The target is NADPH azoreductase from Pseudomonadota.

Target sequence: MTEITAAMLVGSLRTGSINQRLARAIARYAPDTLRFRWIEMQDMPFYNGDLEVDRPAAVRAFVAAMQEVEAACIVTPEYNRSIPALLKNAIDWGSKPAAENVWRDRVIAMTGASPGGIGTAVGQQHLRQILAIQSATVLPGETYISFKTPDMIAEDGEIADPEVRAFIAGFAARFAALALRMR

Starting nanobody, numbered sequentially along the chain: EVQLLESGGGLVQPGGSLRLSCAASGRTSSVRVMGWFRQAPGKGREFVATIYVYSGTAYYGDSVKGRFTISRDNSKNTAYLQMNSLRAEDTAVYYCAASKRPGDGLEDPDYYQYWGQGTQVTVSS

A model of the two together, with the target as the first chain:
Amino acid sequence: MTEITAAMLVGSLRTGSINQRLARAIARYAPDTLRFRWIEMQDMPFYNGDLEVDRPAAVRAFVAAMQEVEAACIVTPEYNRSIPALLKNAIDWGSKPAAENVWRDRVIAMTGASPGGIGTAVGQQHLRQILAIQSATVLPGETYISFKTPDMIAEDGEIADPEVRAFIAGFAARFAALALRMR
Amino acid sequence: EVQLLESGGGLVQPGGSLRLSCAASGRTSSVRVMGWFRQAPGKGREFVATIYVYSGTAYYGDSVKGRFTISRDNSKNTAYLQMNSLRAEDTAVYYCAASKRPGDGLEDPDYYQYWGQGTQVTVSS
Repeated sequence: MTEITAAMLVGSLRTGSINQRLARAIARYAPDTLRFRWIEMQDMPFYNGDLEVDRPAAVRAFVAAMQEVEAACIVTPEYNRSIPALLKNAIDWGSKPAAENVWRDRVIAMTGASPGGIGTAVGQQHLRQILAIQSATVLPGETYISFKTPDMIAEDGEIADPEVRAFIAGFAARFAALALRMR
Repeated sequence: EVQLLESGGGLVQPGGSLRLSCAASGRTSSVRVMGWFRQAPGKGREFVATIYVYSGTAYYGDSVKGRFTISRDNSKNTAYLQMNSLRAEDTAVYYCAASKRPGDGLEDPDYYQYWGQGTQVTVSS
């Protein structure tokens, strides 16, 4: 069986998020071997070690959902040259307890979109550092998306420009190929 | 490798109950999903139930929903299938199956890498 189920984790909650559109485009142009489950992160309280003895229901649900998928794709804006607090919080909760660490040895791809030329590059380097301590298997090759026009990716993820479409499809294909190779 | 051994099959009257067990041994830490399939004479393997080892989320085939319950005791690396309100059409060899991969498509026998030898369940009046 060559089918891969992966988490789609989007670090932006705002309406009209370009990173939500990018995530939809990745899913739209992914190879047939790769399917996504969208996993929500917003209902988890801030990580607090005192809560580990009786984890909040939203945390247990997040961990369970991550345990039901094989790989993960993280699509994130860059806030203050780093990842959003939402995403960092999910990483913190998903790492505890160590026996249930959802990041360890998992194939993870990352990308992100910004309106400017940075394309979330600085935030992604921070994310690579964070995931390294978790022993994640992060897809090599950096993918930075600059939204040169507001409609570069439609709300449903459709991309009109064939060069942009091929770039996104290539990212998804490399992610799928790595996940299969690491089986 | 992972080895699966079913037990608990037998003869039971319609309306009765039976509990199947599947003990996993070997590299059990690699098992992410455990499930049950059944095969009546002359038919293919039919999906019965599956459970995610870590989350405990369970899924059932339409023909057994509401009558069968799958559970797992992680300390014993054992999955259980509680079969209630048994009917003649539940007669089959029941196979335990396990997968190293979580994901969608768990109703497909090809998703599973490990299989038990099977245990006969016969529902007859």

All structures and binding effects described here are computed predictions, not experimental measurements.

## Design 1

R101S+G103K is expected to reduce affinity sharply. In the starting nanobody's CDR3, R101 lies against the target's like-charged R183, and G103 makes a backbone-to-backbone hydrogen bond with target E68. The mutant has no reliable binding pose, and the pair alone cannot show which mutation is responsible. The starting nanobody remains the template, the best design so far.

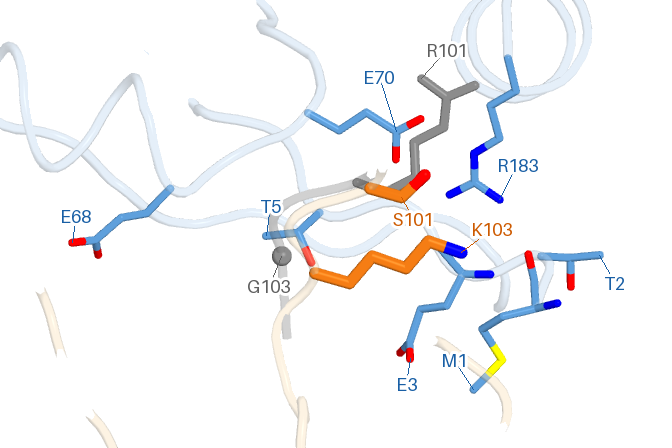
R101S+G103K overlaid on the template pose near target E68 and R183, with old side chains gray, new ones orange and target residues blue. Here and below, any dashes link polar atoms that lie close in one sampled model; the discussion ignores those that don't recur across predictions.

## Design 2

Y52M+D104N is also expected to reduce affinity greatly. Both original residues engage R37 on a target strand: Y52 of CDR2 by a hydrogen bond, D104 of CDR3 by a salt bridge. Removing the hydroxyl and the negative charge together may leave that arginine without a good partner, and the complex becomes uncertain.

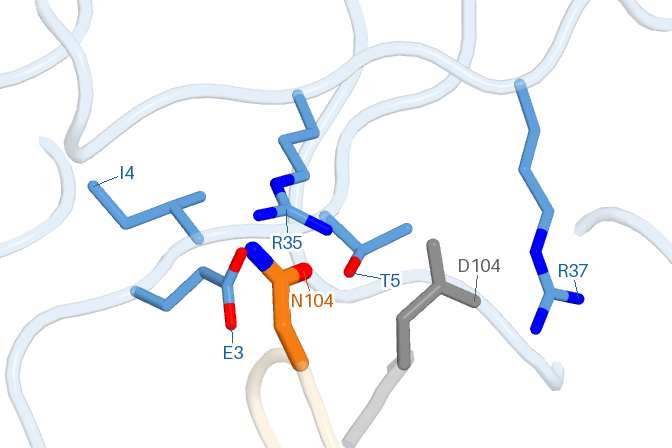
D104N overlaid on the template pose near target T5 and R37.

## Design 3

A large drop in affinity is expected for S55A+D108F. In CDR2, S55 rests against the target's helical A64 and E68 and hydrogen-bonds to E68, whereas D108 in CDR3 only grazes target M1. Alanine cannot keep that side-chain bond, but the bulky phenylalanine could also explain why no convincing pose emerges.

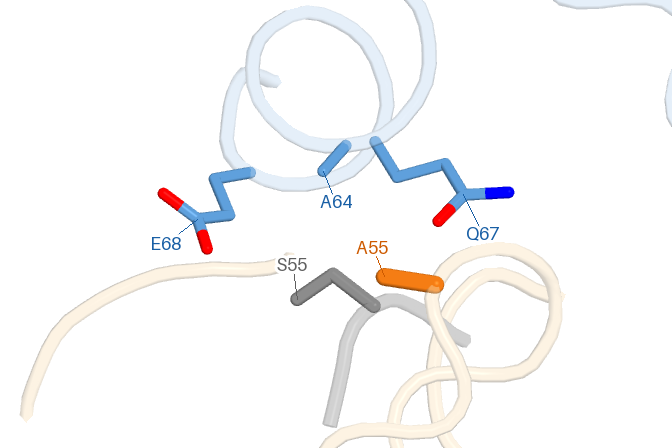
S55A beside target A64, Q67 and E68.

## Design 4

R101K+D104T is expected to reduce affinity severely. Lysine keeps a positive charge near target R183, while threonine cannot replace the salt bridge to target R37. The combination plausibly retains a repulsion and loses an attraction, though the pose is too uncertain to confirm this.

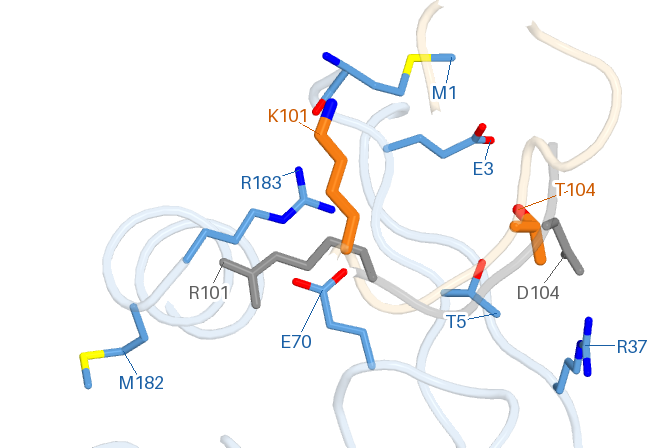
R101K+D104T overlaid on the template pose near target T5, R37 and R183.

## Design 5

T57H is expected to enhance affinity. This CDR2 threonine already hydrogen-bonds to target E68. Histidine keeps the bond and also lays its ring against the glutamate, so the gain probably comes from added contact at no polar cost. T57H enters the template.

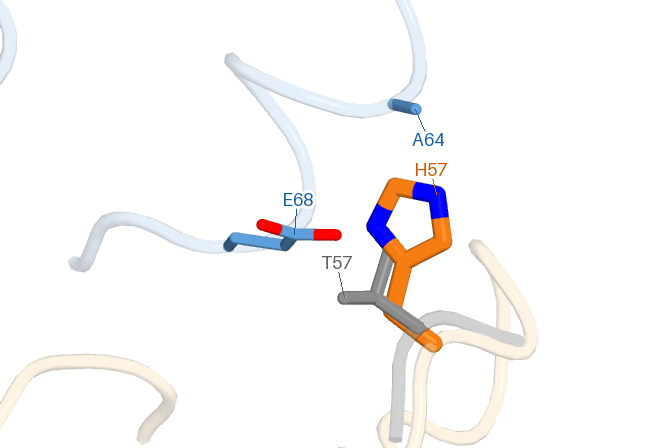
T57H beside target A64 and E68.

## Design 6

With R101I, affinity is expected to rise again. Isoleucine touches target E70 and R183 just as arginine does, but brings no positive charge close to R183. Relief of that repulsion is the likely benefit, even though binder S55 loses some contact with target E68. The template now carries T57H+R101I.

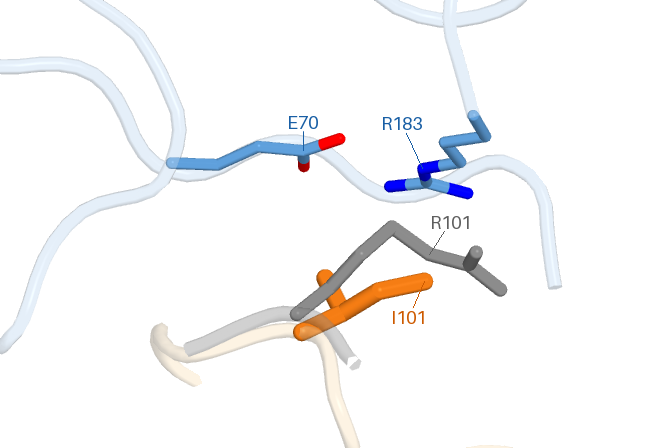
R101I beside target E70 and R183.

## Design 7

Y111V is expected to leave affinity about the same. Either side chain at this CDR3 position touches the target's N-terminal M1, and binder S55 regains its close contact with target E68. The aromatic ring appears dispensable, but the template keeps tyrosine for lack of a gain.

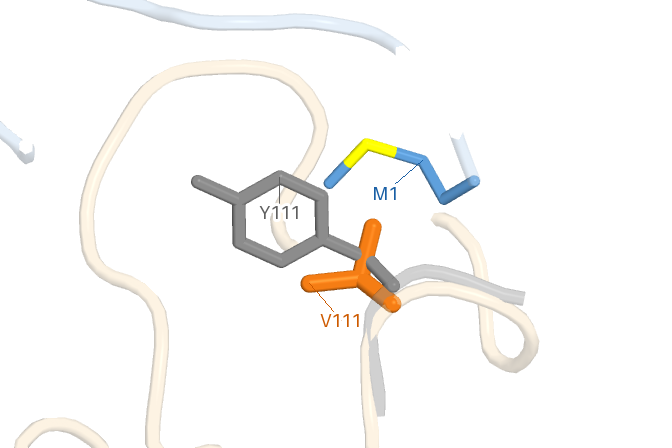
Y111V beside target M1.

## Design 8

D104S is expected to reduce affinity. Serine preserves the backbone hydrogen bond to target T5 and adds another bond to that residue, but the salt bridge to target R37 disappears. A neutral hydrogen bond seems a poor exchange for the charge pair, so D104 stays.

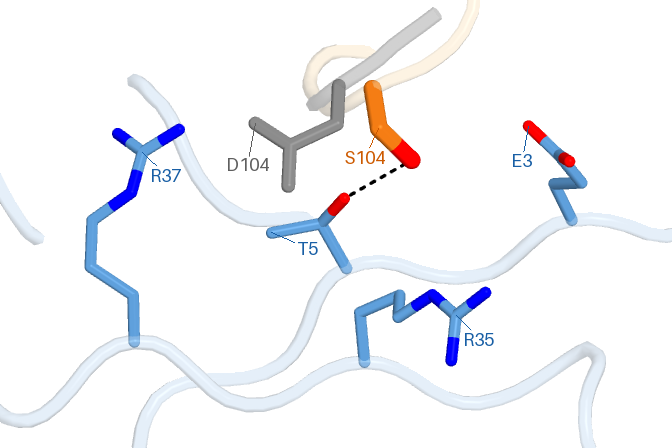
D104S near target T5 and R37.

## Design 9

For G103L+G105A, the expectation is a steep reduction in affinity. In the template, G103 bonds to the backbone of target E68, and G105 just brushes target M1. Glycines allow close approaches and unusual backbone angles, so side chains may crowd or reshape CDR3. No dependable pose remains, and the two effects cannot be separated.

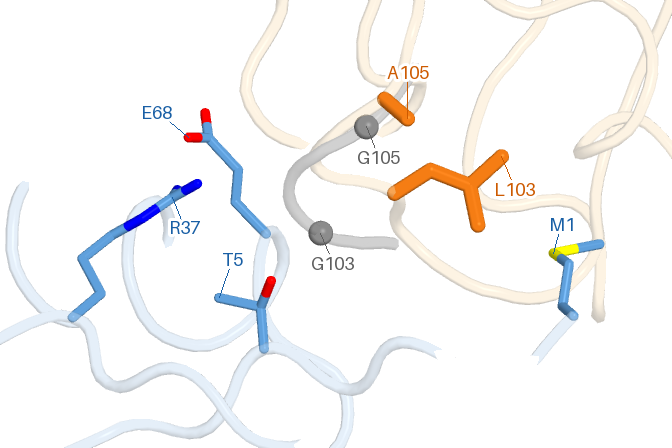
G103L+G105A near target M1, T5, R37 and E68.

## Design 10

I101V is expected to have little effect on affinity. Valine maintains the contacts with target E70 and R183 and also touches M1. Elsewhere, binder R32 gains a hydrogen bond to the backbone of target Q67 but approaches the binder's own like-charged R106. With no net advantage, isoleucine is retained.

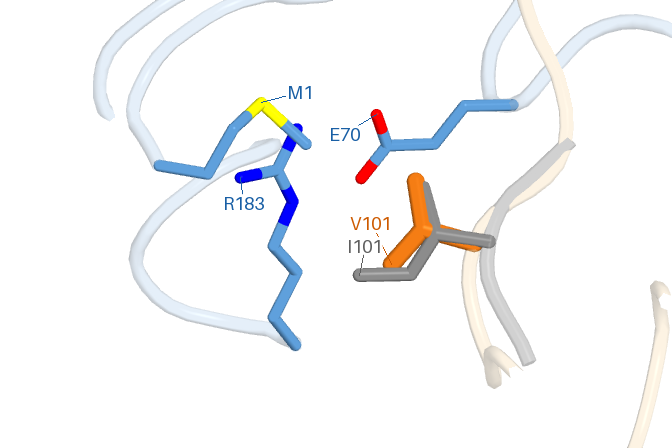
I101V among target M1, E70 and R183.

## Design 11

Y52H is expected to reduce affinity. In the current template, Y52 leans on target E68 without its earlier bond to R37. Histidine also touches E68, and new contacts appear elsewhere, including a hydrogen bond from binder R32 to target Q67. The contacts therefore do not explain the loss.

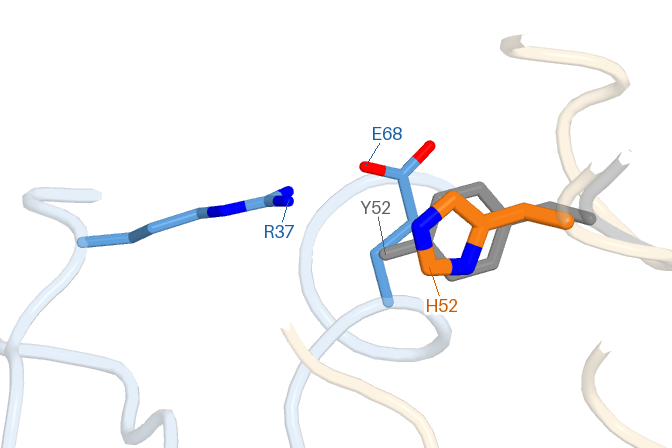
Y52H near target R37 and E68.

## Design 12

Lower affinity is expected with Y54V. In the template, this CDR2 tyrosine covers V63, A64 and Q67 on the target helix, touches E100, and hydrogen-bonds to the target's loop residues R55 and E100. Valine keeps only the Q67 contact, apparently lacking both the reach and the polar tip for the rest.

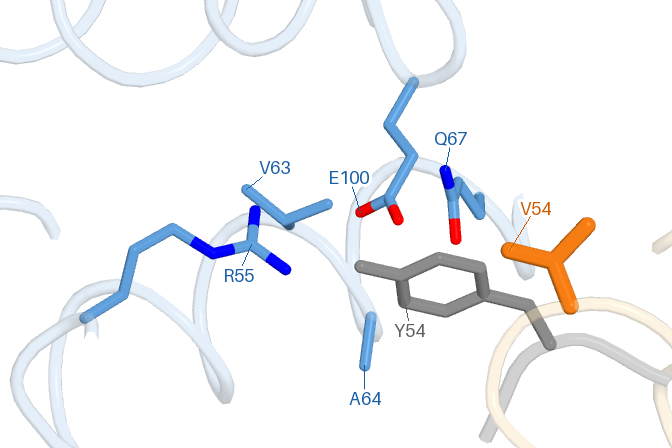
Y54V near target R55, V63, A64, Q67 and E100.

## Design 13

G103K on its own is expected to reduce affinity drastically. The model can no longer place the nanobody with confidence. Glycine's backbone bond to target E68 probably requires a fit too tight for a long side chain, which could also account for designs 1 and 9.

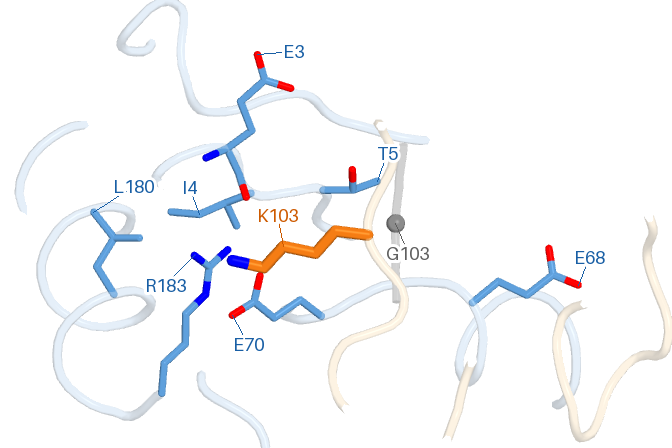
G103K overlaid on the template pose near target T5, E68 and E70.

## Design 14

Y54N+D108I is expected to reduce affinity by a wide margin. Asparagine is polar but probably too short to reproduce tyrosine's bonds to target R55 and E100. Isoleucine replaces an aspartate that now rests against target M1. Either change may contribute to the unresolved pose.

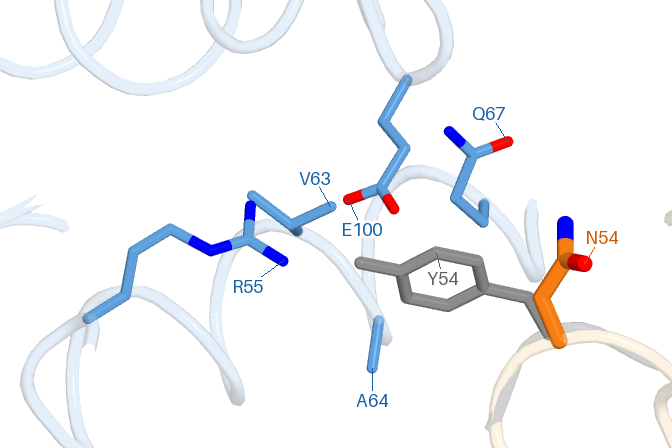
Y54N overlaid on the template pose near target R55, Q67 and E100.

## Design 15

Y52D brings a large expected reduction in affinity. It replaces the ring lying against target E68 with a short acidic group, and no trustworthy pose results. Lost contact plus charge repulsion could explain why aspartate fares worse than histidine, which keeps a ring.

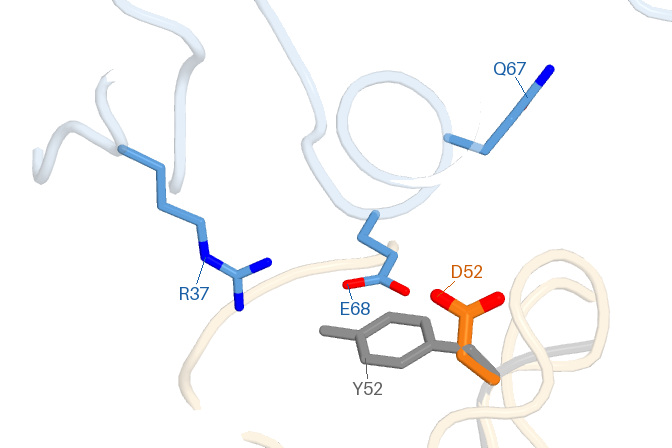
Y52D overlaid on the template pose near target R37, Q67 and E68.

## Design 16

I101Y is expected to leave affinity essentially unchanged. Tyrosine meets the same target residues, E70 and R183, while binder Y52 recovers its hydrogen bond to target R37. Isoleucine stays. Since valine and tyrosine both match it, avoiding positive charge seems to matter more here than size.

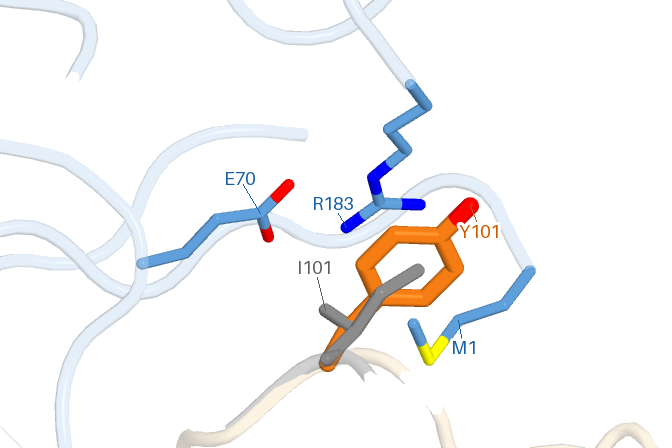
I101Y near target M1, E70 and R183.

## Design 17

D108Q+Y111H is expected to enhance affinity. Both original CDR3 residues touch target M1. Histidine continues to do so, while glutamine makes no lasting contact with the target. These contacts offer no clear reason for the gain, and neither mutation is tested alone. Both join the template.

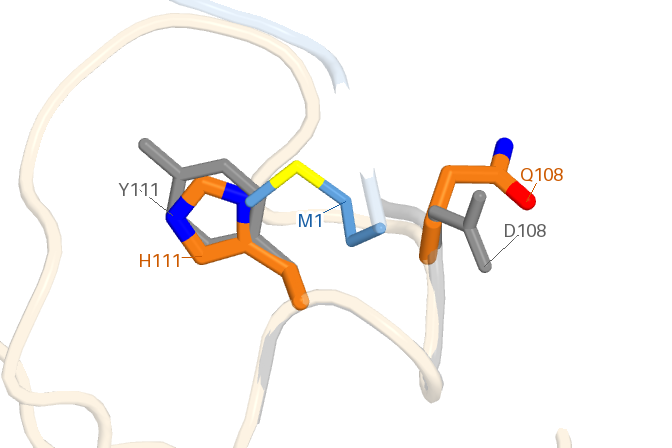
D108Q+Y111H near target M1.

## Design 18

Y54F+D104S is expected to reduce affinity. Phenylalanine lacks the hydroxyl that bonds to target R55 and E100, and it touches only Q67. Serine keeps the backbone bond to target T5 and gains a hydrogen bond to E3, but gives up the R37 salt bridge. Because D104S is already unfavorable alone, the cost of Y54F is uncertain. The template is unchanged.

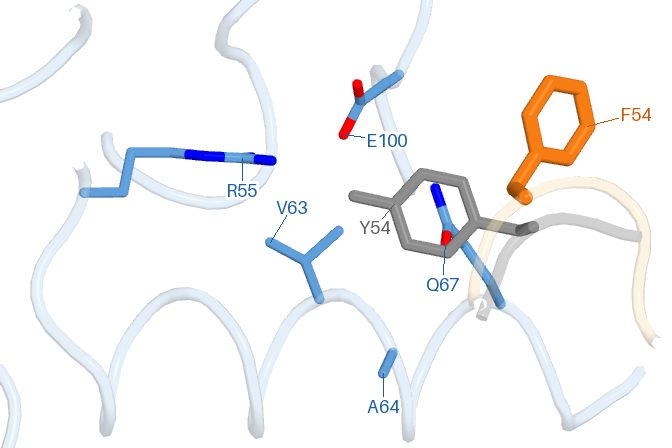
Y54F near target R55, V63, A64, Q67 and E100.

## What the predictions favor

The best design overall is design 17, which carries T57H+R101I+D108Q+Y111H. Its interface is confidently modelled, and its expected affinity is far above that of the starting nanobody.

Final sequence: EVQLLESGGGLVQPGGSLRLSCAASGRTSSVRVMGWFRQAPGKGREFVATIYVYSGHAYYGDSVKGRFTISRDNSKNTAYLQMNSLRAEDTAVYYCAASKIPGDGLEQPDHYQYWGQGTQVTVSS

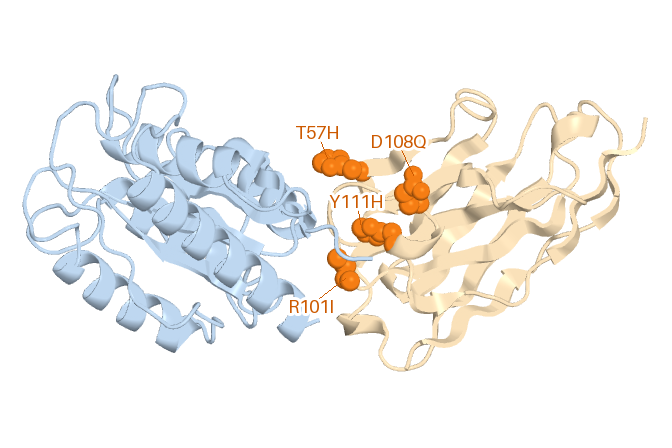
The final complex, with the target pale blue, the binder pale orange and side chains that differ from the start as orange spheres.

The predictions favor a binder that surrounds target E68. In CDR2, that means hydrogen-bonding side chains at 55 and 57, with histidine preferred to threonine at 57, and a tyrosine ring at 52. Tyrosine at 54 spans the target helix and reaches R55 and E100 with its hydroxyl.

In CDR3, P102 lies along target E68, V69 and E70, while glycine at 103 allows the backbone bond to E68. Aspartate at 104 supplies the negative charge for target R37. Position 101 favors an uncharged side chain beside target R183, with isoleucine, valine and tyrosine all comparable. Near target M1, position 111 tolerates variation, and Q108 with H111 is favored as a pair.

The changes to avoid are a positive charge at 101, bulk at 103, loss of the acid at 104, an acid at 52, and smaller replacements for either CDR2 tyrosine at 52 or 54.